# Substitutions in a nanobody against a WXG100 protein

The target was a WXG100 family type VII secretion target protein from Ruminococcus.

Target sequence: MSEHTIRAQTEHPEEAILAFSKELGEYVDTMSRLFLQLKQEHANMHDFWRGEQYDRFSAFLDATVADAVKQLKLLHAMEGDLARKAKLLREAQRQ

Starting nanobody, numbered sequentially along the chain: QVQLQESGGGLVQAGGSLRLSCAASGNISSGRLMGWYRQAPGKEREFVAAIDRGGGTVYADSVKGRFTISRDNAKNTVYLQMNSLKPEDTAVYYCASILDSYWGQGTQVTVSS

Backbone model:
Amino acid sequence: MSEHTIRAQTEHPEEAILAFSKELGEYVDTMSRLFLQLKQEHANMHDFWRGEQYDRFSAFLDATVADAVKQLKLLHAMEGDLARKAKLLREAQRQ
Amino acid sequence: QVQLQESGGGLVQAGGSLRLSCAASGNISSGRLMGWYRQAPGKEREFVAAIDRGGGTVYADSVKGRFTISRDNAKNTVYLQMNSLKPEDTAVYYCASILDSYWGQGTQVTVSS
């Protein structure tokens, strides 16, 4: 049974929330590394590509990566919030 | 509260090697994007290397081929193996939990010519 199937269970919503939170964290972590990699590969191009067109592309890319990382940090915070919510729901259900 | 503690810095001759360690308290480093940054006097802090929870890595061009980032999740520790050191590598090296914006206090690396 895949983790995706676990998320569909409504009788144990805390389990579905935890499973989603884990997957969200994995995607966010990997995507953040890939944006850092894109930025580094673009910097490497400076050895071969220079001039006004490169500078404009570089500025656009830097802004785009910064915006993406900002959004990824927000999703990272949501991962933590979801995990905390699931733990609170589990504790409430023990009554 | 998260604490990141760097160690392994020091004075080394050009061409030498050092291995930096970053120990994290709790589970902060396991399953998280961790990295190293450095700051030379009068310069902005710059990216050196990062490793994601799946072991994927990225390096700044200036260190690619000379530095290797790795992690030991059982020990909550991230490493930076620095080979073929150059005077230009002289800086304070900081460990970071990148998405949490947590930083260590830094460890000095000085490479003499």
């Amino acid at each position: 049974m895949s983790e995706h199937t676990i998320r569909a269970q409504t009788e144990h919503p805390e389990e579905a929330i935890l499973a989603f939170s884990k997957e969200l964290g994995e995607y966010v972590d990997t995507m953040s590394r890939l944006f850092l990699q894109l930025k580094q590969e673009h910097a490497n191009m400076h050895d071969f590509w220079r001039g006004e067109q490169y500078d404009r592309f570089s500025a656009f890319l830097d802004a785009t990566v910064a915006d993406a990382v900002k959004q990824l940090k927000l999703l990272h915070a949501m991962e933590g919030d979801l995990a905390r919510k699931a733990k609170l729901l589990r504790e409430a259900q023990r009554q | 509260q998260v604490q990141l503690q760097e160690s392994g810095g020091g004075l080394v001759q050009a061409g030498g090697s050092l291995r930096l360690s970053c120990a994290a308290s709790g589970n902060i480093s396991s399953g998280r994007l961790m990295g190293w940054y450095r700051q030379a006097p009068g310069k902005e802090r710059e990216f050196v290397a990062a490793i994601d929870r799946g072991g994927g890595t990225v390096y700044a061009d200036s260190v690619k081929g000379r530095f290797t980032i790795s992690r030991d999740n059982a020990k909550n520790t991230v490493y930076l193996q620095m080979n073929s050191l150059k005077p230009e590598d002289t800086a304070v090296y900081y460990c970071a939990s990148i998405l949490d914006s947590y930083w260590g206090q830094g460890t000095q690396v000085t490479v003499s010519s």

All structures and binding effects here are model predictions, and experiments might show something different.

## Round 1: D52R + D100T

D52R + D100T seemed to hurt predicted binding badly compared with the starting design, which remained the parent. In CDR2, the binder's D52 had lain against target D29 and R33, forming a salt bridge with R33. In CDR3, D100 had hydrogen-bonded to target H76. The variant could not be placed reliably. Arginine facing target R33 would turn attraction into repulsion, although the shorter reach of threonine may also have mattered.

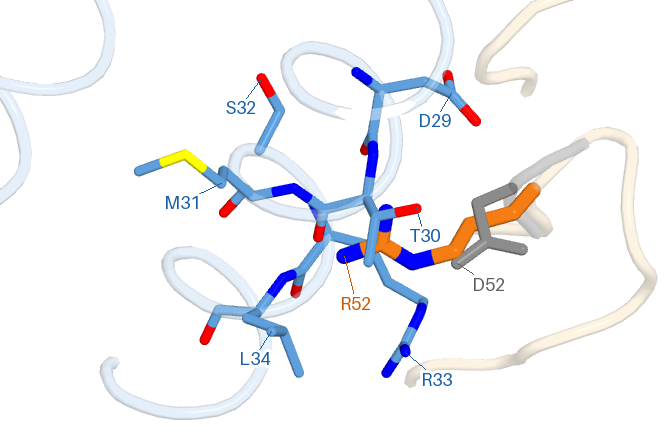
D52R laid onto the parent's pose near target D29 and R33, with the old side chain gray, the new one orange and target residues blue. Throughout, dashed lines are the polar contacts of just the one model drawn; some don't hold up in repeat predictions, and the text doesn't count them.

## Round 2: Y59N

With Y59N, predicted binding came out about equal to the parent's. This CDR2 position only grazed target Q40, whether it held tyrosine or asparagine, so the aromatic ring apparently contributed little. The substitution was not kept.

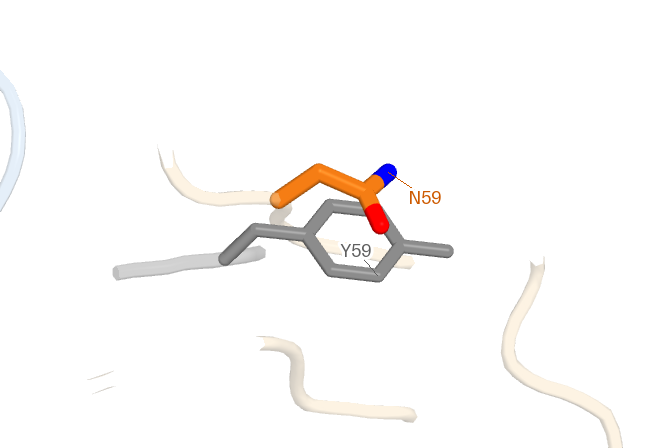
Y59N, with no target residue close enough to be drawn.

## Round 3: L33K + D100Q

L33K + D100Q sent predicted binding sharply downward and was discarded. The binder's L33, in CDR1, had packed against target S32 and R33 and made a backbone hydrogen bond to target D29. Lysine would bring a positive charge close to that arginine, while glutamine would remove the binder's negative charge beside target H76. No dependable binding arrangement emerged, and either change could have been responsible.

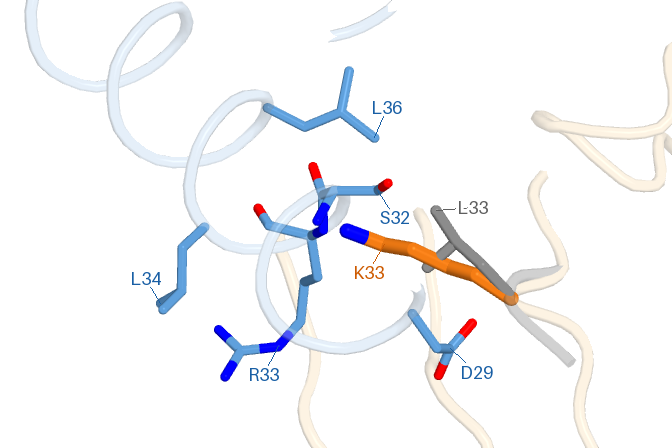
L33K laid onto the parent's pose near target D29, S32, R33 and L36.

## Round 4: R32D + V58Q

As a result of R32D + V58Q, predicted affinity decreased, and the parent stood. The binder's R32, in CDR1, had brushed target D29 and H76, whereas aspartate brushed only H76. In CDR2, Q58 kept valine's packing on target L36 and Q37 but lost target R33.

Binder L33 and I98 gained contact with target L36, but D61 left target N44, L99 left target H76, and D100 lost its hydrogen bond. These scattered changes suggested that the whole binder had shifted.

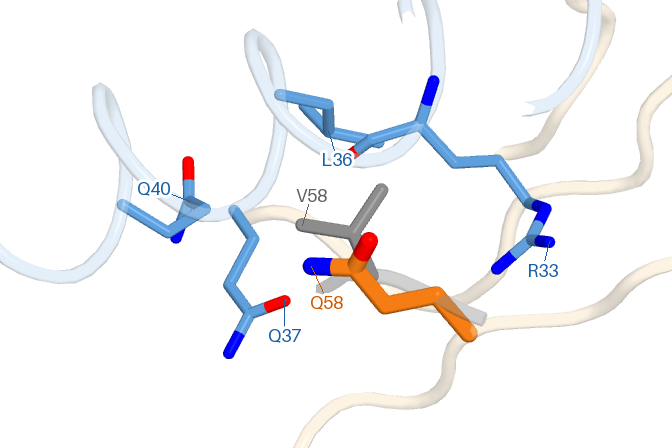
V58Q beside target R33, L36, Q37 and Q40.

## Round 5: L33Y + S101E

Grafting L33Y + S101E onto the parent greatly loosened its predicted grip, so neither was kept. The model found no convincing pose. Tyrosine may have been too bulky for leucine's place against target S32 and R33. In CDR3, S101 had hydrogen-bonded to target K73. Glutamate would suit lysine in charge, which made L33Y the more natural suspect, though the pair could not be separated.

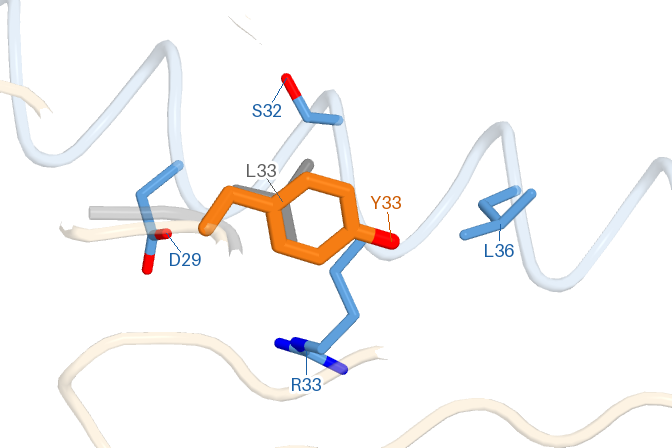
L33Y near target D29, S32, R33 and L36.

## Round 6: S30T

Carrying S30T, the binder was predicted to bind better, and this design became the parent. Neither serine nor threonine touched the target consistently from this CDR1 position, so the contacts did not explain the gain. Threonine's branched side chain may have influenced the shape of the loop.

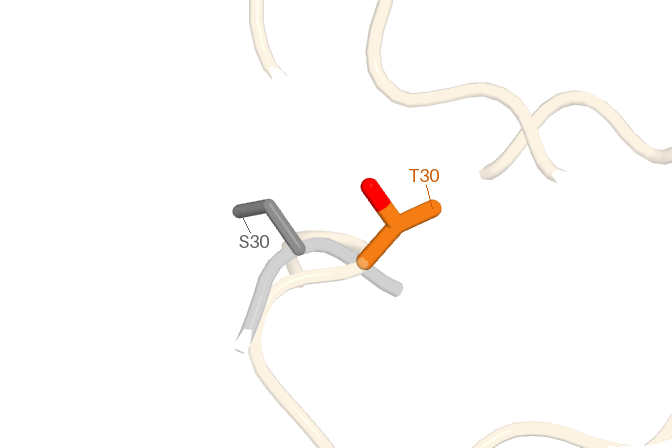
S30T, with no target residue near enough to appear.

## Round 7: S29F

S29F appeared to hurt predicted binding and was set aside. Like serine, the phenylalanine in CDR1 found no lasting contact with the target. Binder F47 and L99 gained packing on target L36 and S32, respectively, but L33 lost its backbone hydrogen bond to target D29, and D52 lost its packing there. In this parent, the ring seemed to disturb the interface without adding contact of its own.

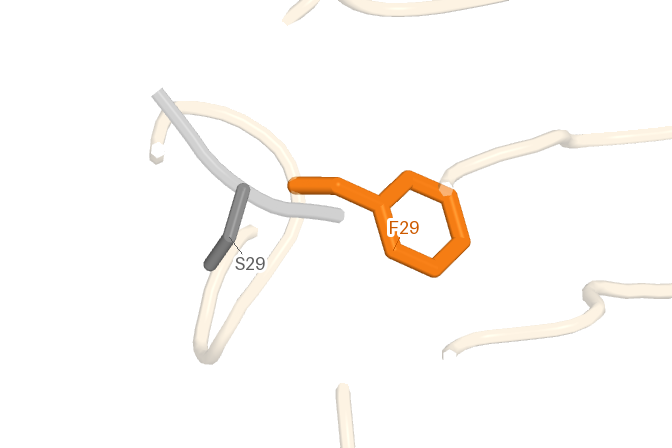
S29F, with no target residue within drawing range.

## Round 8: L33V + L99R

With L33V + L99R, predicted binding came out far weaker, and the parent was retained. Binder L33 had rested on target D29, S32 and R33, and L99, in CDR3, on target H76. Valine would reach less far, and arginine would put a long, charged group where a hydrophobic one had packed. Without a trustworthy pose, both explanations remained conjectures.

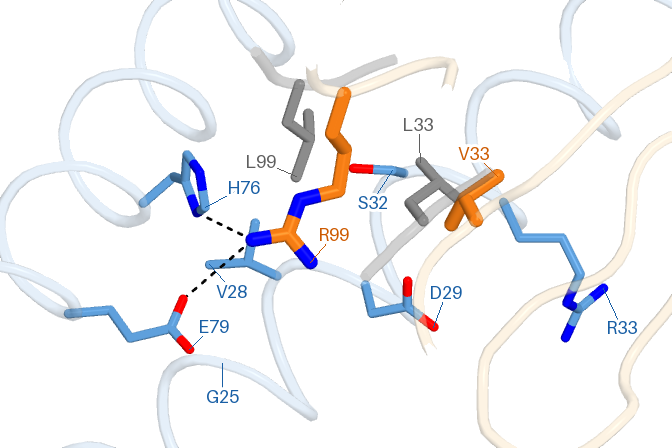
L33V + L99R among target V28, D29, S32, R33 and H76.

## Round 9: G31L + L99I

For G31L + L99I, the predicted direction of binding was downward, and the pair was dropped. In CDR1, leucine lost glycine's faint contact with target D29. Binder I99 packed on target S32, V69 and K73 instead of H76.

The binder's R32 gained a salt bridge to target D29 and a hydrogen bond to target H76. However, L33 lost its backbone bond to the former, and D100 lost both its bond and its packing with the latter. The new contacts apparently did not make up for the old.

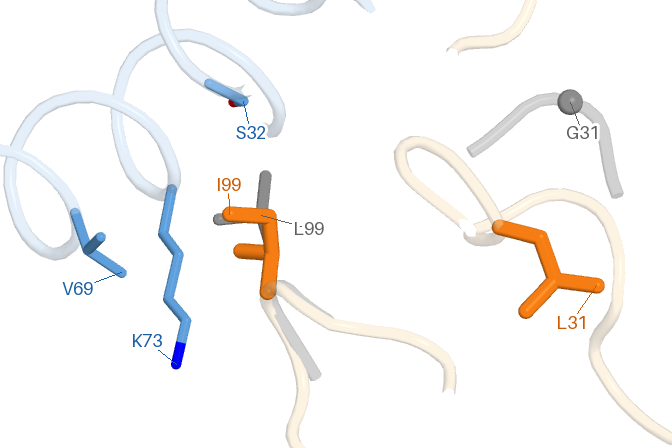
G31L + L99I, with the old binder laid onto the new pose near target S32, V69 and K73.

## Round 10: L33F + D52E

Predicted affinity fell steeply as a result of L33F + D52E, leaving the parent in place. Both original residues had packed on target D29 and R33, and the variant had no credible pose. Glutamate preserved the charge needed for a salt bridge, so charge at binder position 52 was not sufficient here. A longer acid, a larger hydrophobe, or both may have crowded this patch.

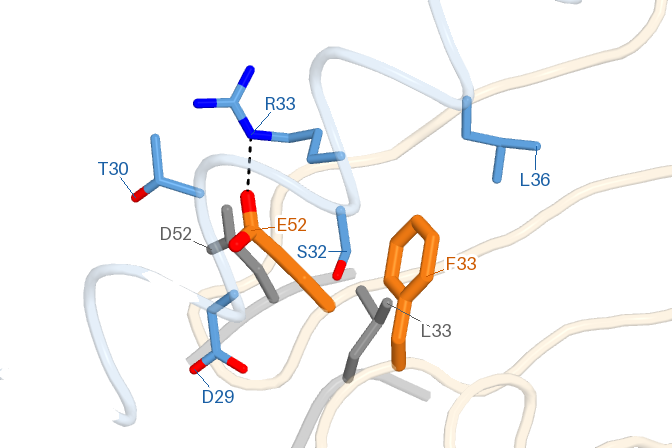
L33F + D52E beside target D29, S32, R33 and L36.

## Round 11: L33V + I98F

Adding L33V + I98F loosened the modelled grip on the target, and the pair was not adopted. Binder V33 still packed on target D29 and S32, but lacked leucine's contact with target R33 and the backbone hydrogen bond. In CDR3, F98 packed on target S32, L36 and V69, where isoleucine had only skimmed L36 and K73. Binder L99 gained target L72, while D100 stopped packing on target H76.

Because L33V allowed a pose here, L99R probably contributed to the larger loss in round 8.

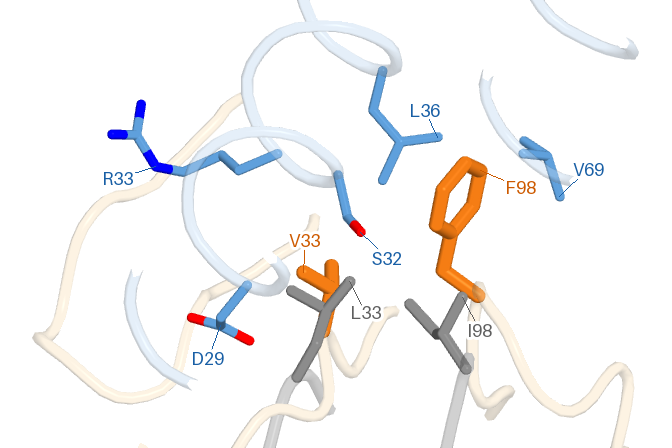
L33V + I98F near target D29, S32, R33, L36 and V69.

## Round 12: D52V + G56N

The binder carrying D52V + G56N was predicted to bind worse than the parent, which was kept. Valine could not form the salt bridge with target R33 and hardly reached it. Also in CDR2, N56 packed on that arginine, which glycine had only grazed, but a neutral amide was probably a poor replacement for a charge pair.

Binder R32 gained a salt bridge to target D29. Meanwhile, L33 lost its backbone bond, F47 left target Q40, and R53 lost a salt bridge to target E79.

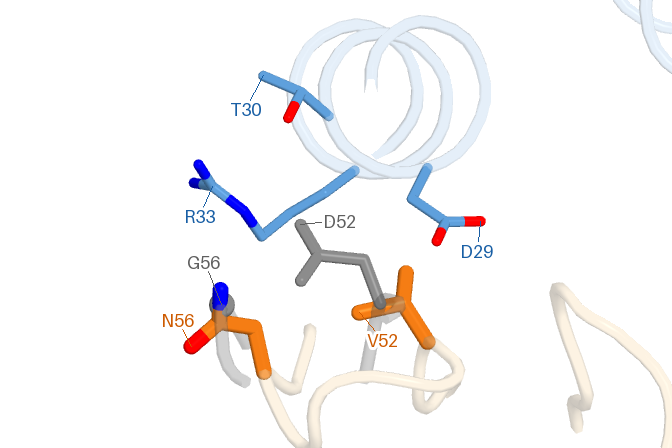
D52V + G56N beside target D29, T30 and R33.

## Round 13: D52A + R53V

D52A + R53V seemed very damaging to predicted binding and was rejected. The binder's R53, in CDR2, had packed on target G25, E26 and D29, with salt bridges to D29 and E79. Replacing both it and D52 with small nonpolar residues stripped this loop of its charge pairs, plausibly explaining why no reliable pose was found.

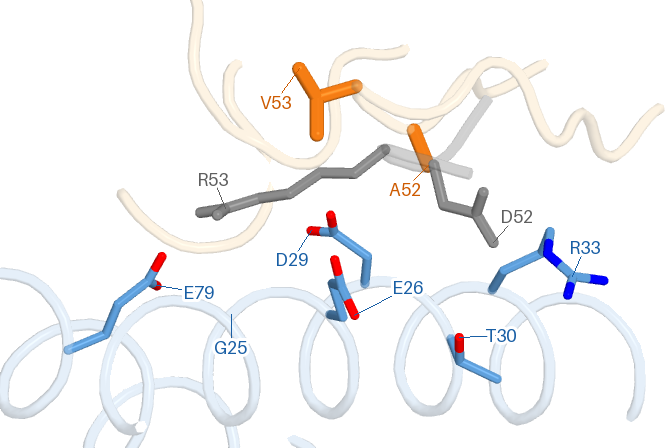
D52A + R53V near target G25, E26, D29, R33 and E79.

## Round 14: L99I + S101G

With L99I + S101G, predicted binding came out level with the parent's, and neither was carried forward. Binder I99 kept contact with target H76 and added V28. Glycine gave up what was by then only a marginal contact with target K73.

Binder R32 gained a salt bridge to target D29 and F47 reached target L36, perhaps offsetting the loss of L33's backbone bond and some packing by D52 and D100. That bond thus appeared dispensable in this setting.

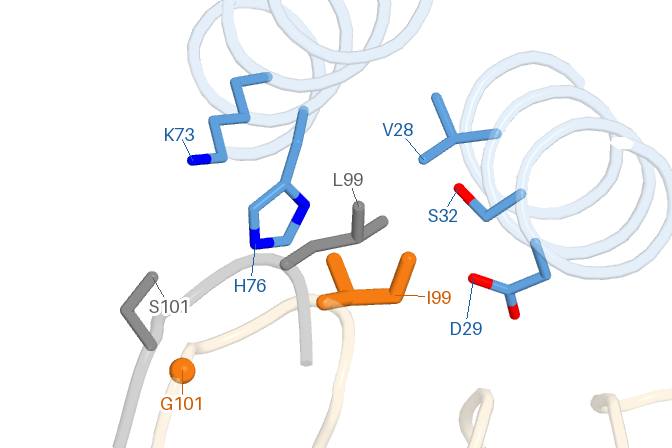
L99I + S101G near target V28, S32, K73 and H76.

## Round 15: R53H + S101D

R53H + S101D moved predicted binding upward, producing a new parent. Histidine gave up arginine's salt bridges and its packing on target G25 and E26, but stayed against target D29, with a backbone hydrogen bond. Binder R32 now packed on target G25 and D29, possibly using space that the smaller residue had freed.

Binder D101, like serine, only brushed target K73, although its negative charge may have helped at a distance. Neither substitution could be credited alone.

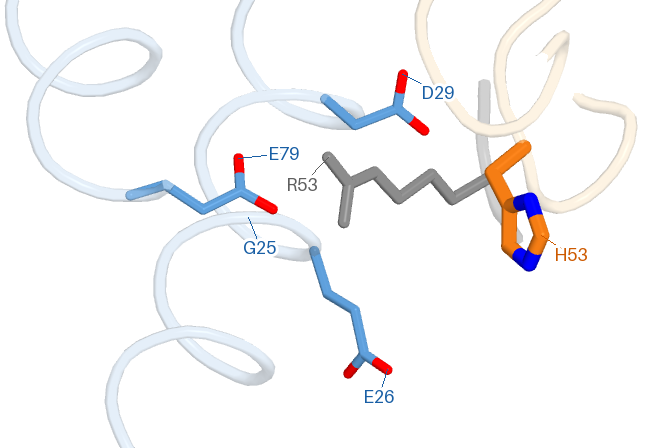
R53H beside target G25, E26, D29 and E79.

## Round 16: S29F + G31L

As a result of S29F + G31L, predicted affinity increased, and both were kept. Where serine had made no stable contact, binder F29 packed on target H76, E79, G80 and A83. Small glycine and alanine side chains can leave room for a ring on a helix surface. Binder L31 stayed off the target, while R32, F47 and L99 gained packing on target H76, L36 and S32, respectively.

Each substitution had appeared in a losing variant, in rounds 7 and 9. Replacing the flexible glycine may have positioned the ring, but the parent had also acquired R53H + S101D, so the cause remained uncertain.

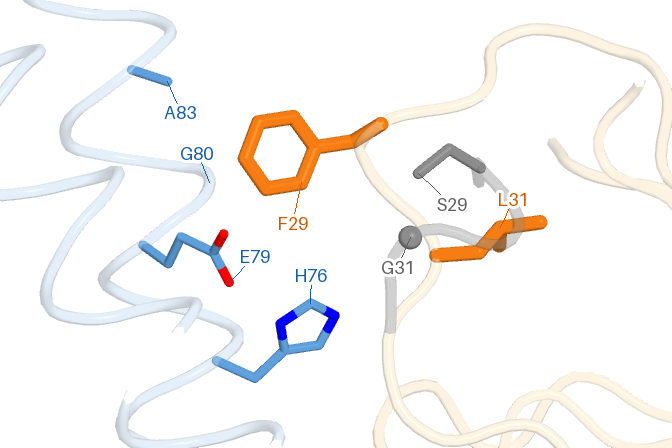
S29F + G31L, with the old binder laid onto the new pose near target H76, E79, G80 and A83.

## What the predictions favored

The best design carried S29F + S30T + G31L + R53H + S101D. It had a confidently modelled interface and was predicted to bind far better than the starting nanobody.

Final sequence: QVQLQESGGGLVQAGGSLRLSCAASGNIFTLRLMGWYRQAPGKEREFVAAIDHGGGTVYADSVKGRFTISRDNAKNTVYLQMNSLKPEDTAVYYCASILDDYWGQGTQVTVSS

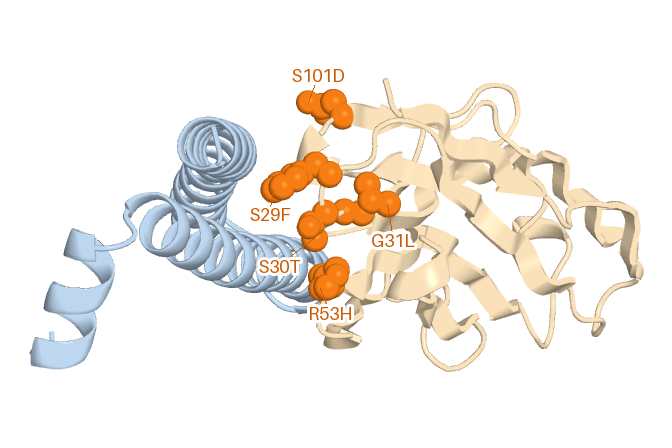
The final complex, with the target pale blue, the binder pale orange and side chains that differ from the start as orange spheres.

Around target D29, S32 and R33, the predictions favored a medium-sized hydrophobe at binder position 33 and a short acid at 52. D52 paired with target R33 despite lying near the like charge of D29, which accepted a network of backbone hydrogen bonds involving binder L33, H53 and G54. Every variant replacing L33 or D52 fared worse, though each carried a second change.

Around target H76, they favored an aromatic ring at binder position 29, in the company of T30, L31, H53 and D101, and an aliphatic residue at 99. Complementary polar groups completed this patch: binder R32 formed a salt bridge with target E79, D100 a hydrogen bond with H76, and D101 a salt bridge with K73. In support, binder F47 and V58 covered target L36 and Q40, and D61 met target N44.

The changes to avoid, judging from paired substitutions, were aromatic bulk at binder position 33, positive charge at 33, 52 or 99, and removal of the aspartates at 52 and 100. The predictions favored preserving these contacts while extending CDR1 packing toward target G80 and A83.